# Designing a minibinder for a bacterial RNA-binding protein

Target sequence: MNANLCADLISKGIKTATCSMKYWYDSGEETMPQTGHLLVVTDWLGEPTSIVEITAVSECKYSEVTAEFAYAEGEGDQTLDWWRAAHWDFFARECNEIDMEANEDMVLVLEHFQVVHGAAVV

Starting binder: MSNWEEVFEVLEEYLRKLRKEGKGKKVTVIFRPMLGGGSSEKGDQYVDEVTIDLSDLEELLDPLEEFYERHRRNNFRFFRRRRYRRRRR

The two are predicted to dock like this:
């Protein structure tokens, strides 16, 4: 389960960033993330795994995501190439659900965070 | 102690720390899974949020206690169903 994998990566300090389509905040579907928000990260079954605090929020186009951000997201082999392939598939599916076409100019909200509780011993 | 009991104890302690440090009057706590680029997961997700006023100790305890009791009683099923639905009013 990807949610379980991401929760583990966060607890290990490998994943320190995440991103999402700005559409969800503009549409009112979700609350826009802000610095200082606390997030109780859960696994797929809804069990809590960690608590993180948002430390930075920014926006950029999908095409403008950097290798540094891909590394901070911590997924896959932490490369930009892996990030682009995986996230294109992810965002294309989300766009299809709302009758939109994914494109490289789609605006993403980028979040950085730090673990407050639940860090794994490494 | 359940994982939720530990989370709520840690949250209370952290919020008291923020109150002592004078950092803001309100803090929003969001509960959700983190989904990454490789996700093909479907179904309801656990999503909820609560905003806590750090200026009043009683308000700090009441929102967390209410949220804890709701999660404990409902086994978190209702929160998982709310990810994709608009509230009707």
């Amino acid at each position: 389960m990807n949610a379980n994998l991401c929760a583990d990566l966060i607890s290990k300090g490998i994943k320190t960033a995440t991103c999402s389509m700005k559409y969800w905040y503009d549409s009112g579907e979700e609350t826009m993330p802000q610095t200082g928000h606390l997030l109780v990260v859960t696994d797929w079954l809804g069990e809590p795994t960690s608590i993180v605090e948002i430390t930075a929020v920014s926006e950029c186009k999908y095409s403008e995501v950097t290798a540094e951000f891909a590394y901070a997201e911590g997924e896959g082999d932490q490369t930009l190439d892996w990030w682009r392939a995986a996230h294109w598939d992810f965002f294309a599916r989300e766009c299809n659900e709302i009758d939109m076409e994914a494109n490289e100019d789609m605006v993403l909200v980028l979040e950085h965070f730090q673990v407050v509780h639940g860090a794994a011993v490494v | 102690m359940s994982n939720w009991e530990e989370v709520f104890e840690v949250l209370e302690e952290y919020l008291r720390k923020l109150r002592k440090e004078g950092k803001g009057k309100k803090v929003t706590v969001i509960f959700r899974p983190m989904l990454g680029g490789g996700s093909s997961e479907k179904g309801d997700q656990y999503v909820d949020e609560v905003t806590i006023d750090l200026s009043d100790l009683e308000e700090l305890l009441d929102p967390l206690e209410e949220f804890y009791e709701r999660h404990r009683r409902n086994n978190f099923r209702f929160f998982r169903r709310r990810r994709y639905r608009r509230r009707r009013r």

All structures and effects on binding described here come from computation, and none from experiment.

## Y14W/R32H/F76W/R80Y

The binder's Tyr14 lies against the target's Leu38 and Val116 and hydrogen-bonds to Glu53. Binder Arg32 pairs its backbone with target Val40 and Thr42, while binder Phe76 and Arg80 make no lasting contact. How do these four substitutions affect affinity?

Predicted affinity falls sharply, so the starting design stays. Trp14 keeps the packing and His32 the backbone pairing, but the bond to target Glu53 is gone. Losing the tyrosine hydroxyl may matter, though this step does not isolate it.

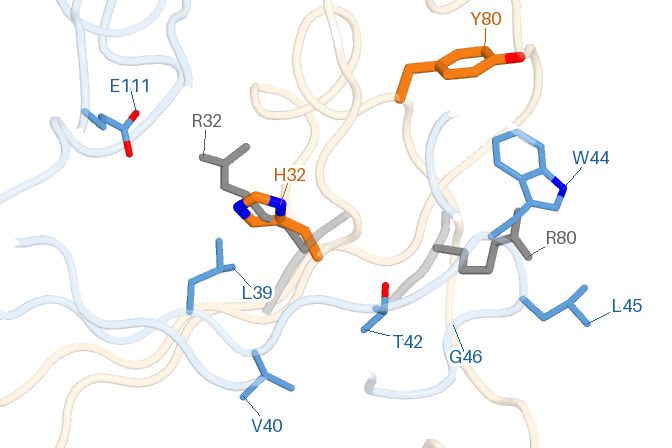
R32H and R80Y near target Val40, Thr42 and Trp44, with old side chains in gray, new ones in orange and target residues in blue. Each close-up shows one of several predicted models, with close polar atoms joined by dashes; the discussion ignores those that don't recur across predictions.

## R32K

Besides its backbone pairing, the binder's Arg32, in the first strand, rests on target Leu39. With lysine here, is binding increased, decreased or unchanged?

It is essentially unchanged in the prediction, and the substitution is not kept. Lys32 retains those contacts and adds a salt bridge to target Glu30. The backbone bonds, which either residue can make, probably count for more.

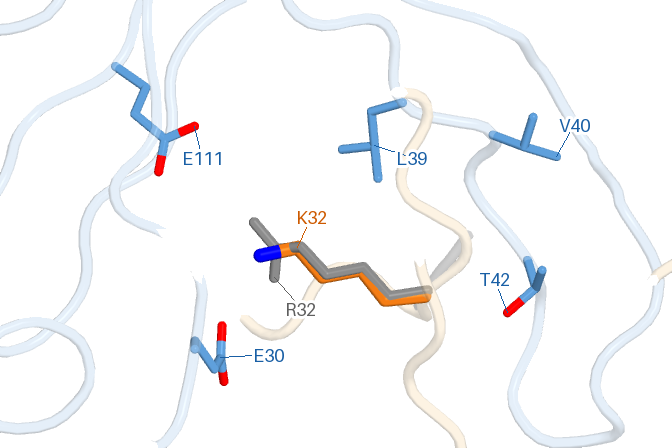
R32K with target Glu30, Leu39, Val40 and Thr42.

## E6Q/V7Y/L15N/L35Y

In the binder's first helix, Glu6 hydrogen-bonds to target His117, Val7 sits on Val40 and Pro48, and Leu15 grazes Leu38. The binder's loop residue Leu35 touches target Ala3. Does the binder attach better after these substitutions?

No, it is predicted to attach far less well, and they are dropped. Tyr7 spreads over target residues 48–51 and His117, Gln6 loses the hydrogen bond, and the binder shifts. Tyrosine may be too bulky for this face of the helix, although the other changes could contribute.

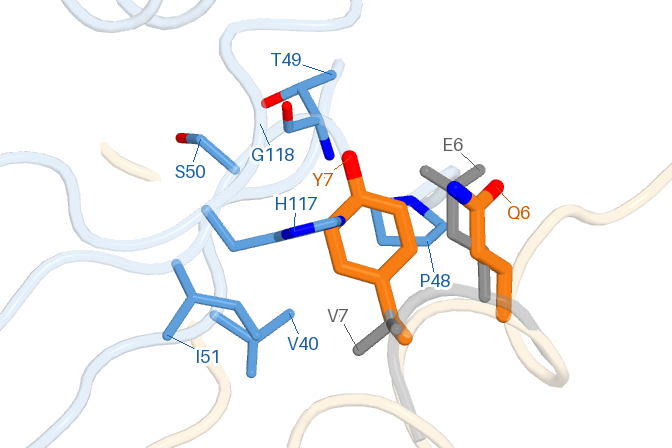
V7Y and E6Q near target Pro48, Ile51 and His117.

## E41D/E49W

Binder Glu41, in the loop, touches target Met1 and Trp44 and hydrogen-bonds to the backbone of Asn2 and Ala3. Binder Glu49, in the second strand, hydrogen-bonds to target Thr31. Does this pair push affinity up or down?

Neither way, by the computation, so neither is kept. The shorter Asp41 bonds to the backbone of target Met1 and Asn2, and Trp49 packs against Glu30 and Thr31. Either acid seems able to engage the target's N-terminus.

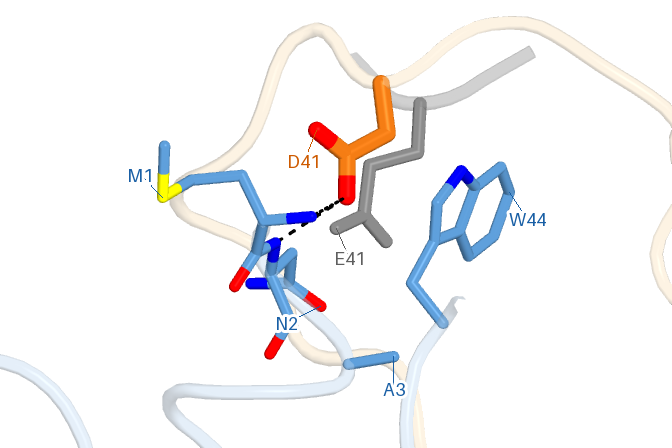
E41D beside target Met1, Asn2, Ala3 and Trp44.

## R32F/G37Y

Binder Arg32 pairs with target Val40 and Thr42, and the backbone of binder Gly37 bonds to target Glu75 and His87. Should we expect two aromatic replacements to boost binding?

No, expect little change, and the starting design remains. The binder repositions: Phe32 keeps only the Val40 backbone pairing, Tyr37 settles on target Asn2 and Trp44, and binder Met34 loses several hydrophobic partners. Gains and losses may roughly cancel.

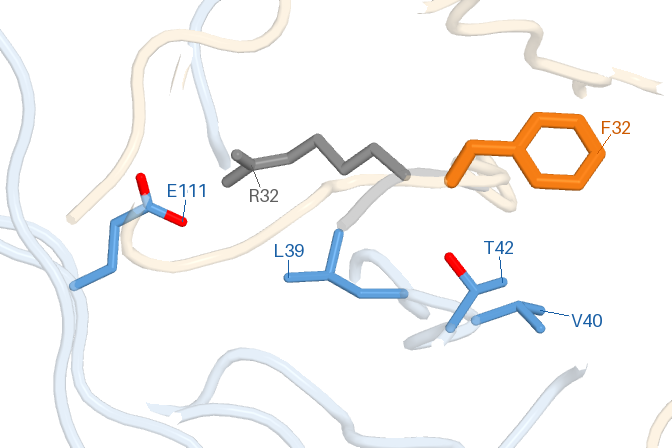
R32F with target Leu39, Val40 and Thr42.

## F31R/D44A

The binder's strand residue Phe31 rests on target Val40, and its loop residue Asp44 brushes target Trp44. What do these substitutions do to affinity?

Computed affinity decreases, and both are discarded. Arg31 reaches target Val40 and Thr42, Ala44 has no stable partner, and the binder moves, loosening its loop's hold on target Met1, Ala3 and Phe90. A charge probably suits the surface around Val40 poorly.

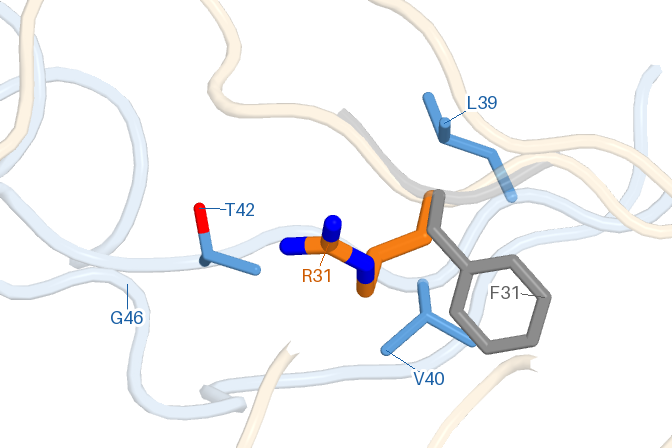
F31R near target Val40 and Thr42.

## K42R

Binder Lys42, in the loop, only skims target Trp44. Does arginine leave binding stronger, weaker or the same?

Predicted binding is about the same, so lysine stays. Arg42 forms a salt bridge with target Glu97, but such pairs often yield little when they compete with water.

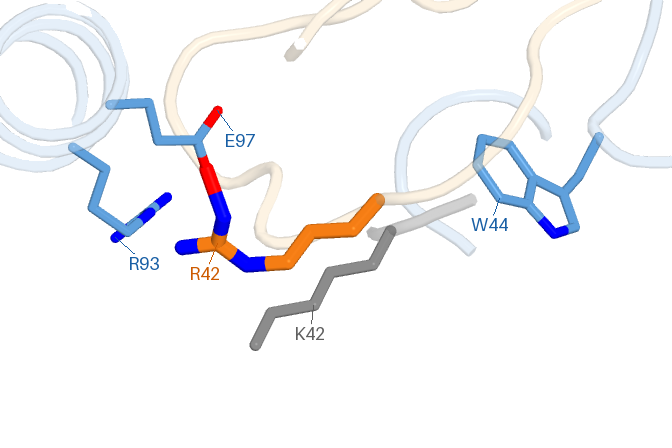
K42R with target Trp44, Arg93 and Glu97.

## W4L

Near the start of the binder's first helix, Trp4 lies on target Val40 and Pro48. Does the binder hold on better with leucine?

Yes, it is predicted to, and this becomes the best design so far. Leu4 keeps only the Pro48 contact, while binder Asn3 gains a hydrogen bond to target Glu47 and binder Phe31 reaches Thr42. The smaller side chain may let its neighbors settle more comfortably.

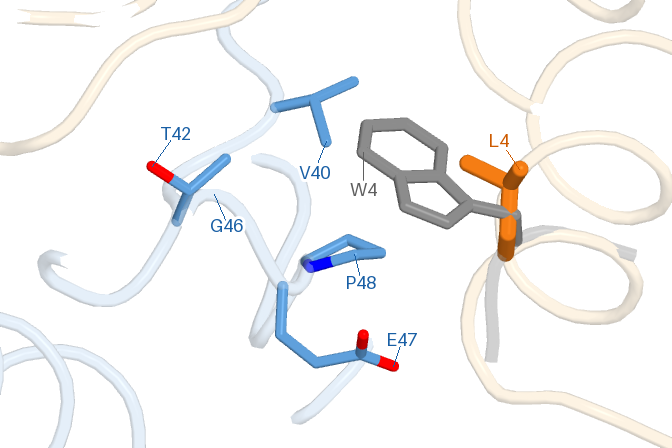
W4L near target Val40, Thr42, Glu47 and Pro48.

## R88E

Binder Arg88, at the end of the second helix, has no persistent contact with the target. Which way does reversing its charge move affinity?

Down, according to the prediction, so arginine is retained. Glu88 is also out of contact, and the two interactions just gained by binder Asn3 and Phe31 disappear. No local contact explains this, though long-range repulsion from the target's acidic residues is possible.

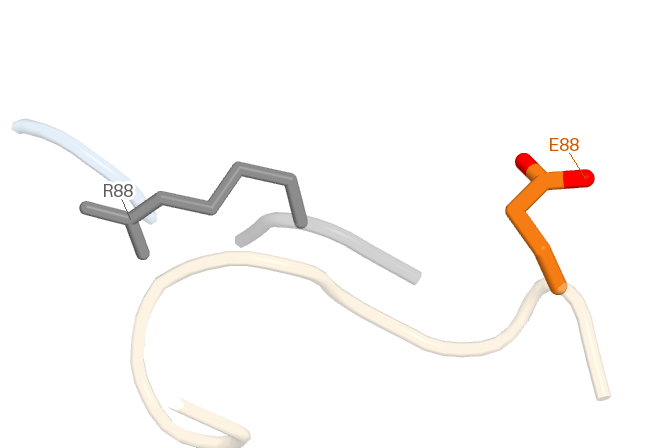
R88E with the old binder laid onto the new pose and no target residue close enough to draw.

## F31I/R32K

Binder Phe31 now covers target Val40, Thr42 and Pro48, while binder Arg32 pairs with the backbone of Val40 and Thr42. Is a boost likely from changing both?

Yes, a boost is predicted, and the pair joins W4L in the best design so far. Ile31 packs against target Val40 and Thr42, and Lys32 adds a salt bridge to Glu30. Binder Glu6 loses touch with target His117. Since R32K alone made little difference earlier, the strand-favoring, branched isoleucine is the likelier cause.

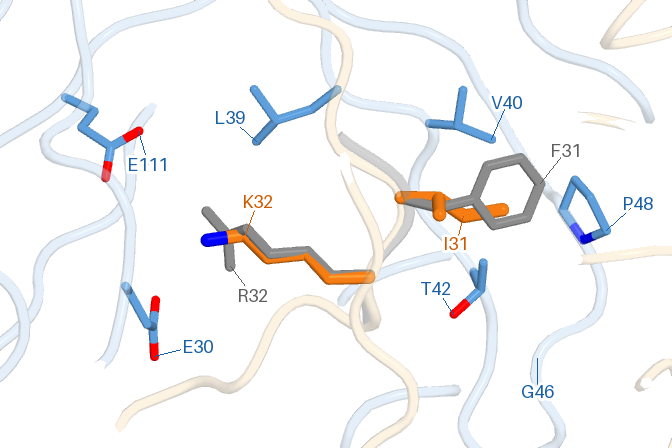
R32K and F31I with target Glu30, Val40, Thr42 and Pro48.

## L11S/I30M/E41K/R87L

Binder Leu11 lightly touches target Leu38, Val40 and Ile51, and binder Ile30 pairs with the backbone of Leu38 and Val40. Binder Glu41 holds target Asn2, Ala3 and Trp44, while binder Arg87 grazes target Glu97. How does affinity respond to replacing all four?

Modelled affinity drops steeply, and none is kept. The binder shifts, Ser11 bonds to the backbone of target Val116, Met30 loses the Leu38 pairing, and Lys41 finds no steady partner. Helix, strand and loop are all disturbed, so the blame cannot be assigned to one.

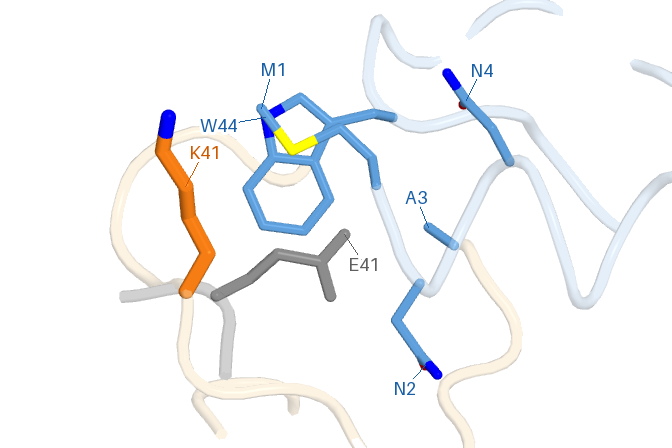
E41K beside target Met1, Asn2, Ala3 and Trp44.

## L4V/E49V/R77K/R83L

Binder Leu4 sits on target Pro48, and binder Glu49 hydrogen-bonds to target Thr31. In the binder's second helix, Arg77 has no regular partner and Arg83 skims target Trp24 and Glu29. Is binding raised, lowered or unchanged?

It is lowered in the prediction, and the set is rejected. Val4 still meets target Pro48, but Val49 cannot make the side-chain hydrogen bond and binder Ile31 loses target Thr42. Since E49W was tolerated earlier, the missing bond is unlikely to be the whole explanation.

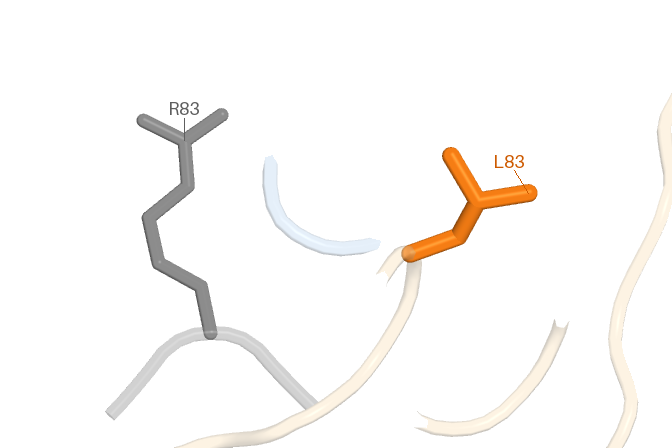
R83L with the old binder laid onto the new pose and no target residue near enough to show.

## T28I/S40P/V47R/N75V

Binder Thr28 lies on target His37 and pairs with the backbone of Leu38. Binder Ser40 brushes target Met1 and Arg93, and binder Val47 and Asn75 make no lasting contact. Does the binder attach better after this step?

Yes, better attachment is predicted, and all four enter the best design so far. Ile28 keeps the strand contacts, Pro40 packs against target Phe90, Arg47 forms a salt bridge with Glu30, and Val75 grazes Leu45 and Gly46. A stiffer loop and the added charge pair could both help, but neither is tested alone.

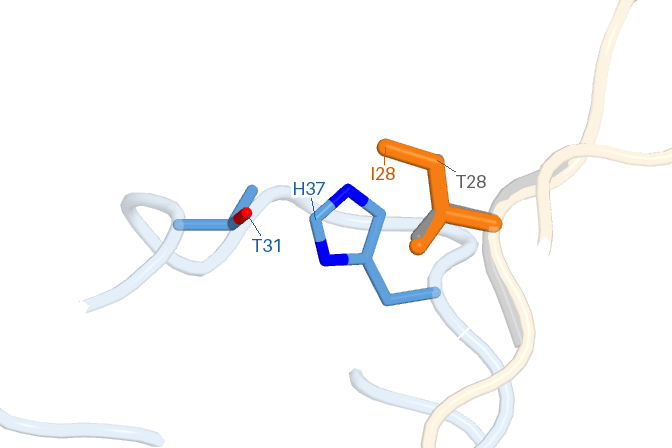
T28I with target Thr31 and His37.

## E6L/L11N/V27I/G37N

Binder Glu6 now lacks a steady contact, while binder Leu11 rests on target Ile51 and binder Val27 on target Leu38. The backbone of binder Gly37 bonds to target Asn2, Glu75 and His87. Do these substitutions send affinity up or down?

Far down, by the prediction, and they are abandoned. The binder cannot be placed reliably, so its new contacts are unknown. A polar Asn11 facing hydrophobic Ile51 is one plausible cause.

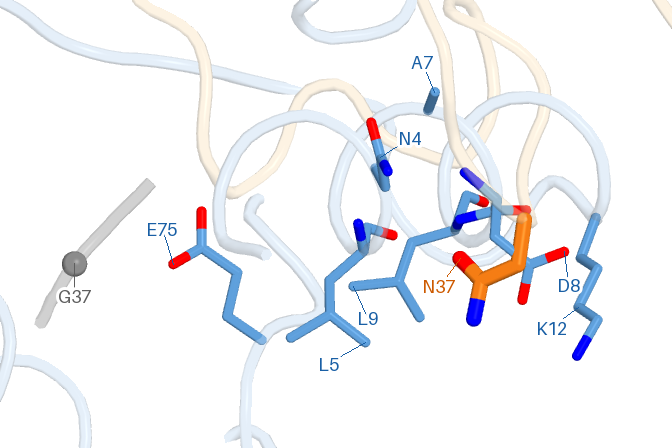
G37N in the variant laid onto the earlier design's pose, near target Asn4, Asp8 and Glu75.

## V10A

In the binder's first helix, Val10 touches target Ile51 and His117. Should trimming it to alanine boost binding?

No, expect no real change, and valine stays. Ala10 keeps target His117 and gives up Ile51, which suggests that this particular contact is dispensable.

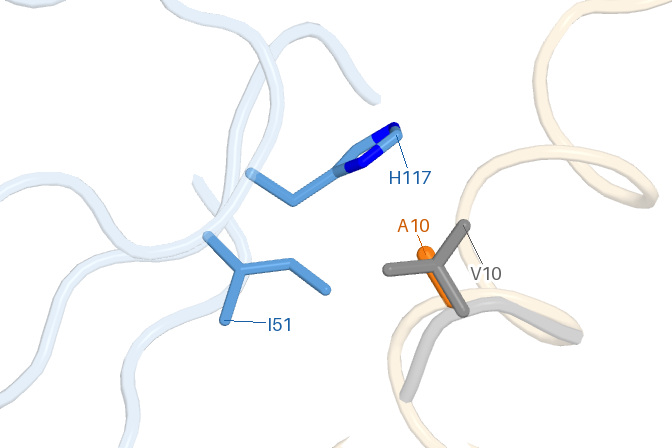
V10A with target Ile51 and His117.

## V7I/E41P

Binder Val7 sits on target Pro48 and Ile51. Binder Glu41 touches target Trp44 and the N-terminus, bonding to the backbone of Asn2 and Ala3. What is the effect of this pair on affinity?

Predicted affinity declines, so the pair is dropped. Ile7 keeps both partners, whereas Pro41 has no stable contact and nearby loop contacts vanish too. Removing the acidic anchor is the likelier cause, in line with Asp41 being tolerated and Lys41 losing its grip.

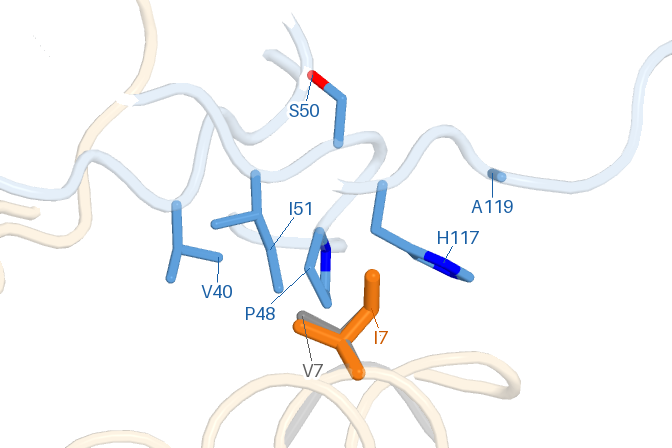
V7I near target Pro48, Ile51 and His117.

## F76R

Binder Phe76, in the second helix, makes no sustained contact with the target. Does arginine increase binding, decrease it or leave it alone?

Computed binding hardly moves, and the substitution is not adopted. Arg76 also stays off the interface, probably explaining why so different a side chain is tolerated.

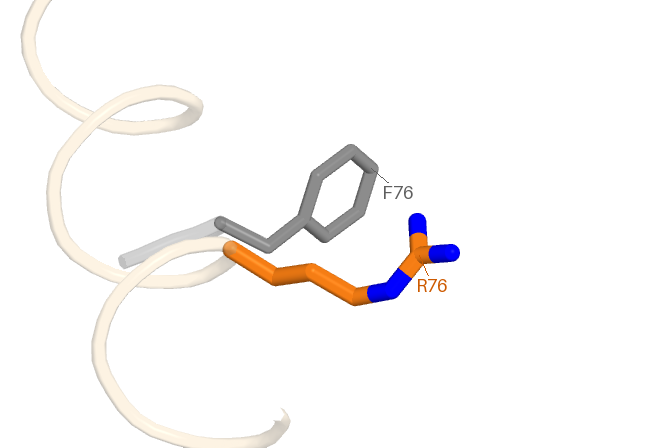
F76R, with no target residue close enough to be drawn.

## E6R

Binder Glu6, once bonded to target His117, has no steady partner in the best design so far. Does the binder attach better with the charge reversed?

No, it is predicted to attach much less well, so glutamate stays. Arg6 hydrogen-bonds to the backbone of target Gly118, while binder Val10 trades target His117 for Ala119 and binder Ile31 loses target Thr42. The contacts do not fully explain so large a loss. Every variant lacking this glutamate fares badly, so its charge may matter.

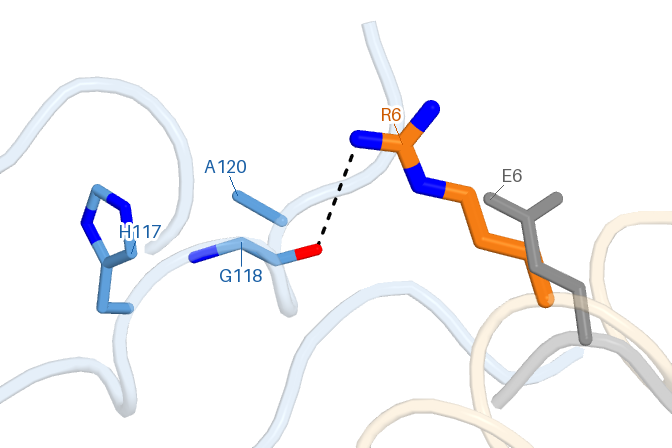
E6R near target His117, Gly118 and Ala120.

## V10A/I31F

Binder Val10 meets target Ile51 and His117, and binder Ile31 rests on target Val40 and Thr42. Do these two substitutions push affinity up or down?

Down, in the computation, and neither is carried forward. Ala10 loses target Ile51, and Phe31 regains Pro48. Because V10A alone was about neutral, the return to phenylalanine is probably responsible, even though it touches more of the target.

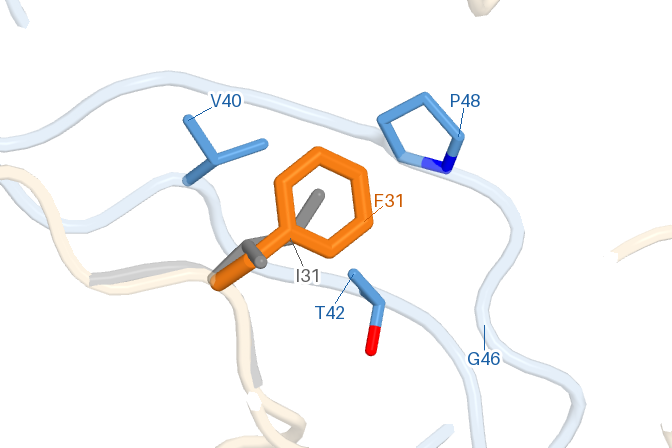
I31F with target Val40, Thr42 and Pro48.

## The resulting design

The best design overall carries W4L/T28I/F31I/R32K/S40P/V47R/N75V. It is predicted to bind far better than the starting design, with a confidently modelled interface.

Final binder: MSNLEEVFEVLEEYLRKLRKEGKGKKVIVIIKPMLGGGSPEKGDQYRDEVTIDLSDLEELLDPLEEFYERHRRNVFRFFRRRRYRRRRR

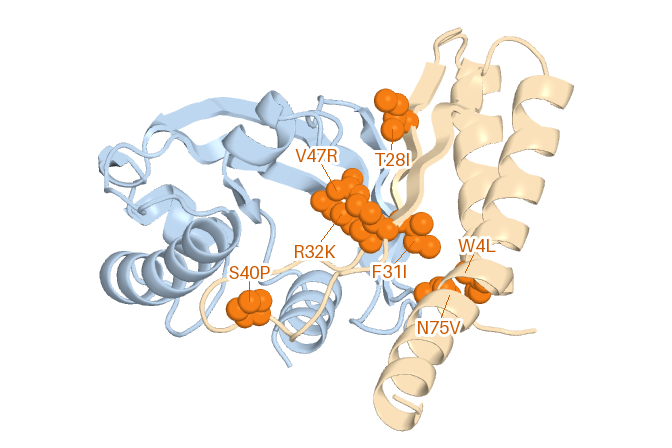
The whole final complex, with the target in pale blue, the binder in pale orange and side chains that differ from the start as orange spheres.

## What does this target want from a binder?

The predictions favor a binder strand, residues 28–32, that pairs with the backbone of target Leu38, Val40 and Thr42. Isoleucine is preferred at binder position 31, while position 32 is more tolerant. Alongside it, the first helix presents modest hydrophobic side chains, Leu4, Val7 and Leu11, to target Pro48 and Ile51, and Tyr14 offers its hydroxyl to target Glu53.

In the binder's loop, Met34 nestles among target Ile10, Val41 and Phe113, and an acid at position 41 is favored for gripping the target's N-terminal backbone. Binder Pro40 against target Phe90 and binder Arg47 against target Glu30 belong to a favorable set, without separate proof for either.

The predictions argue against tryptophan at binder position 4, phenylalanine or arginine at 31, and charge reversal at 6 or 88. With less certainty, since these changes come in groups, they also disfavor tyrosine at 7, polar residues at 11 and loss of the acid at 41. An extra salt bridge or a larger contact patch does not by itself ensure better predicted binding.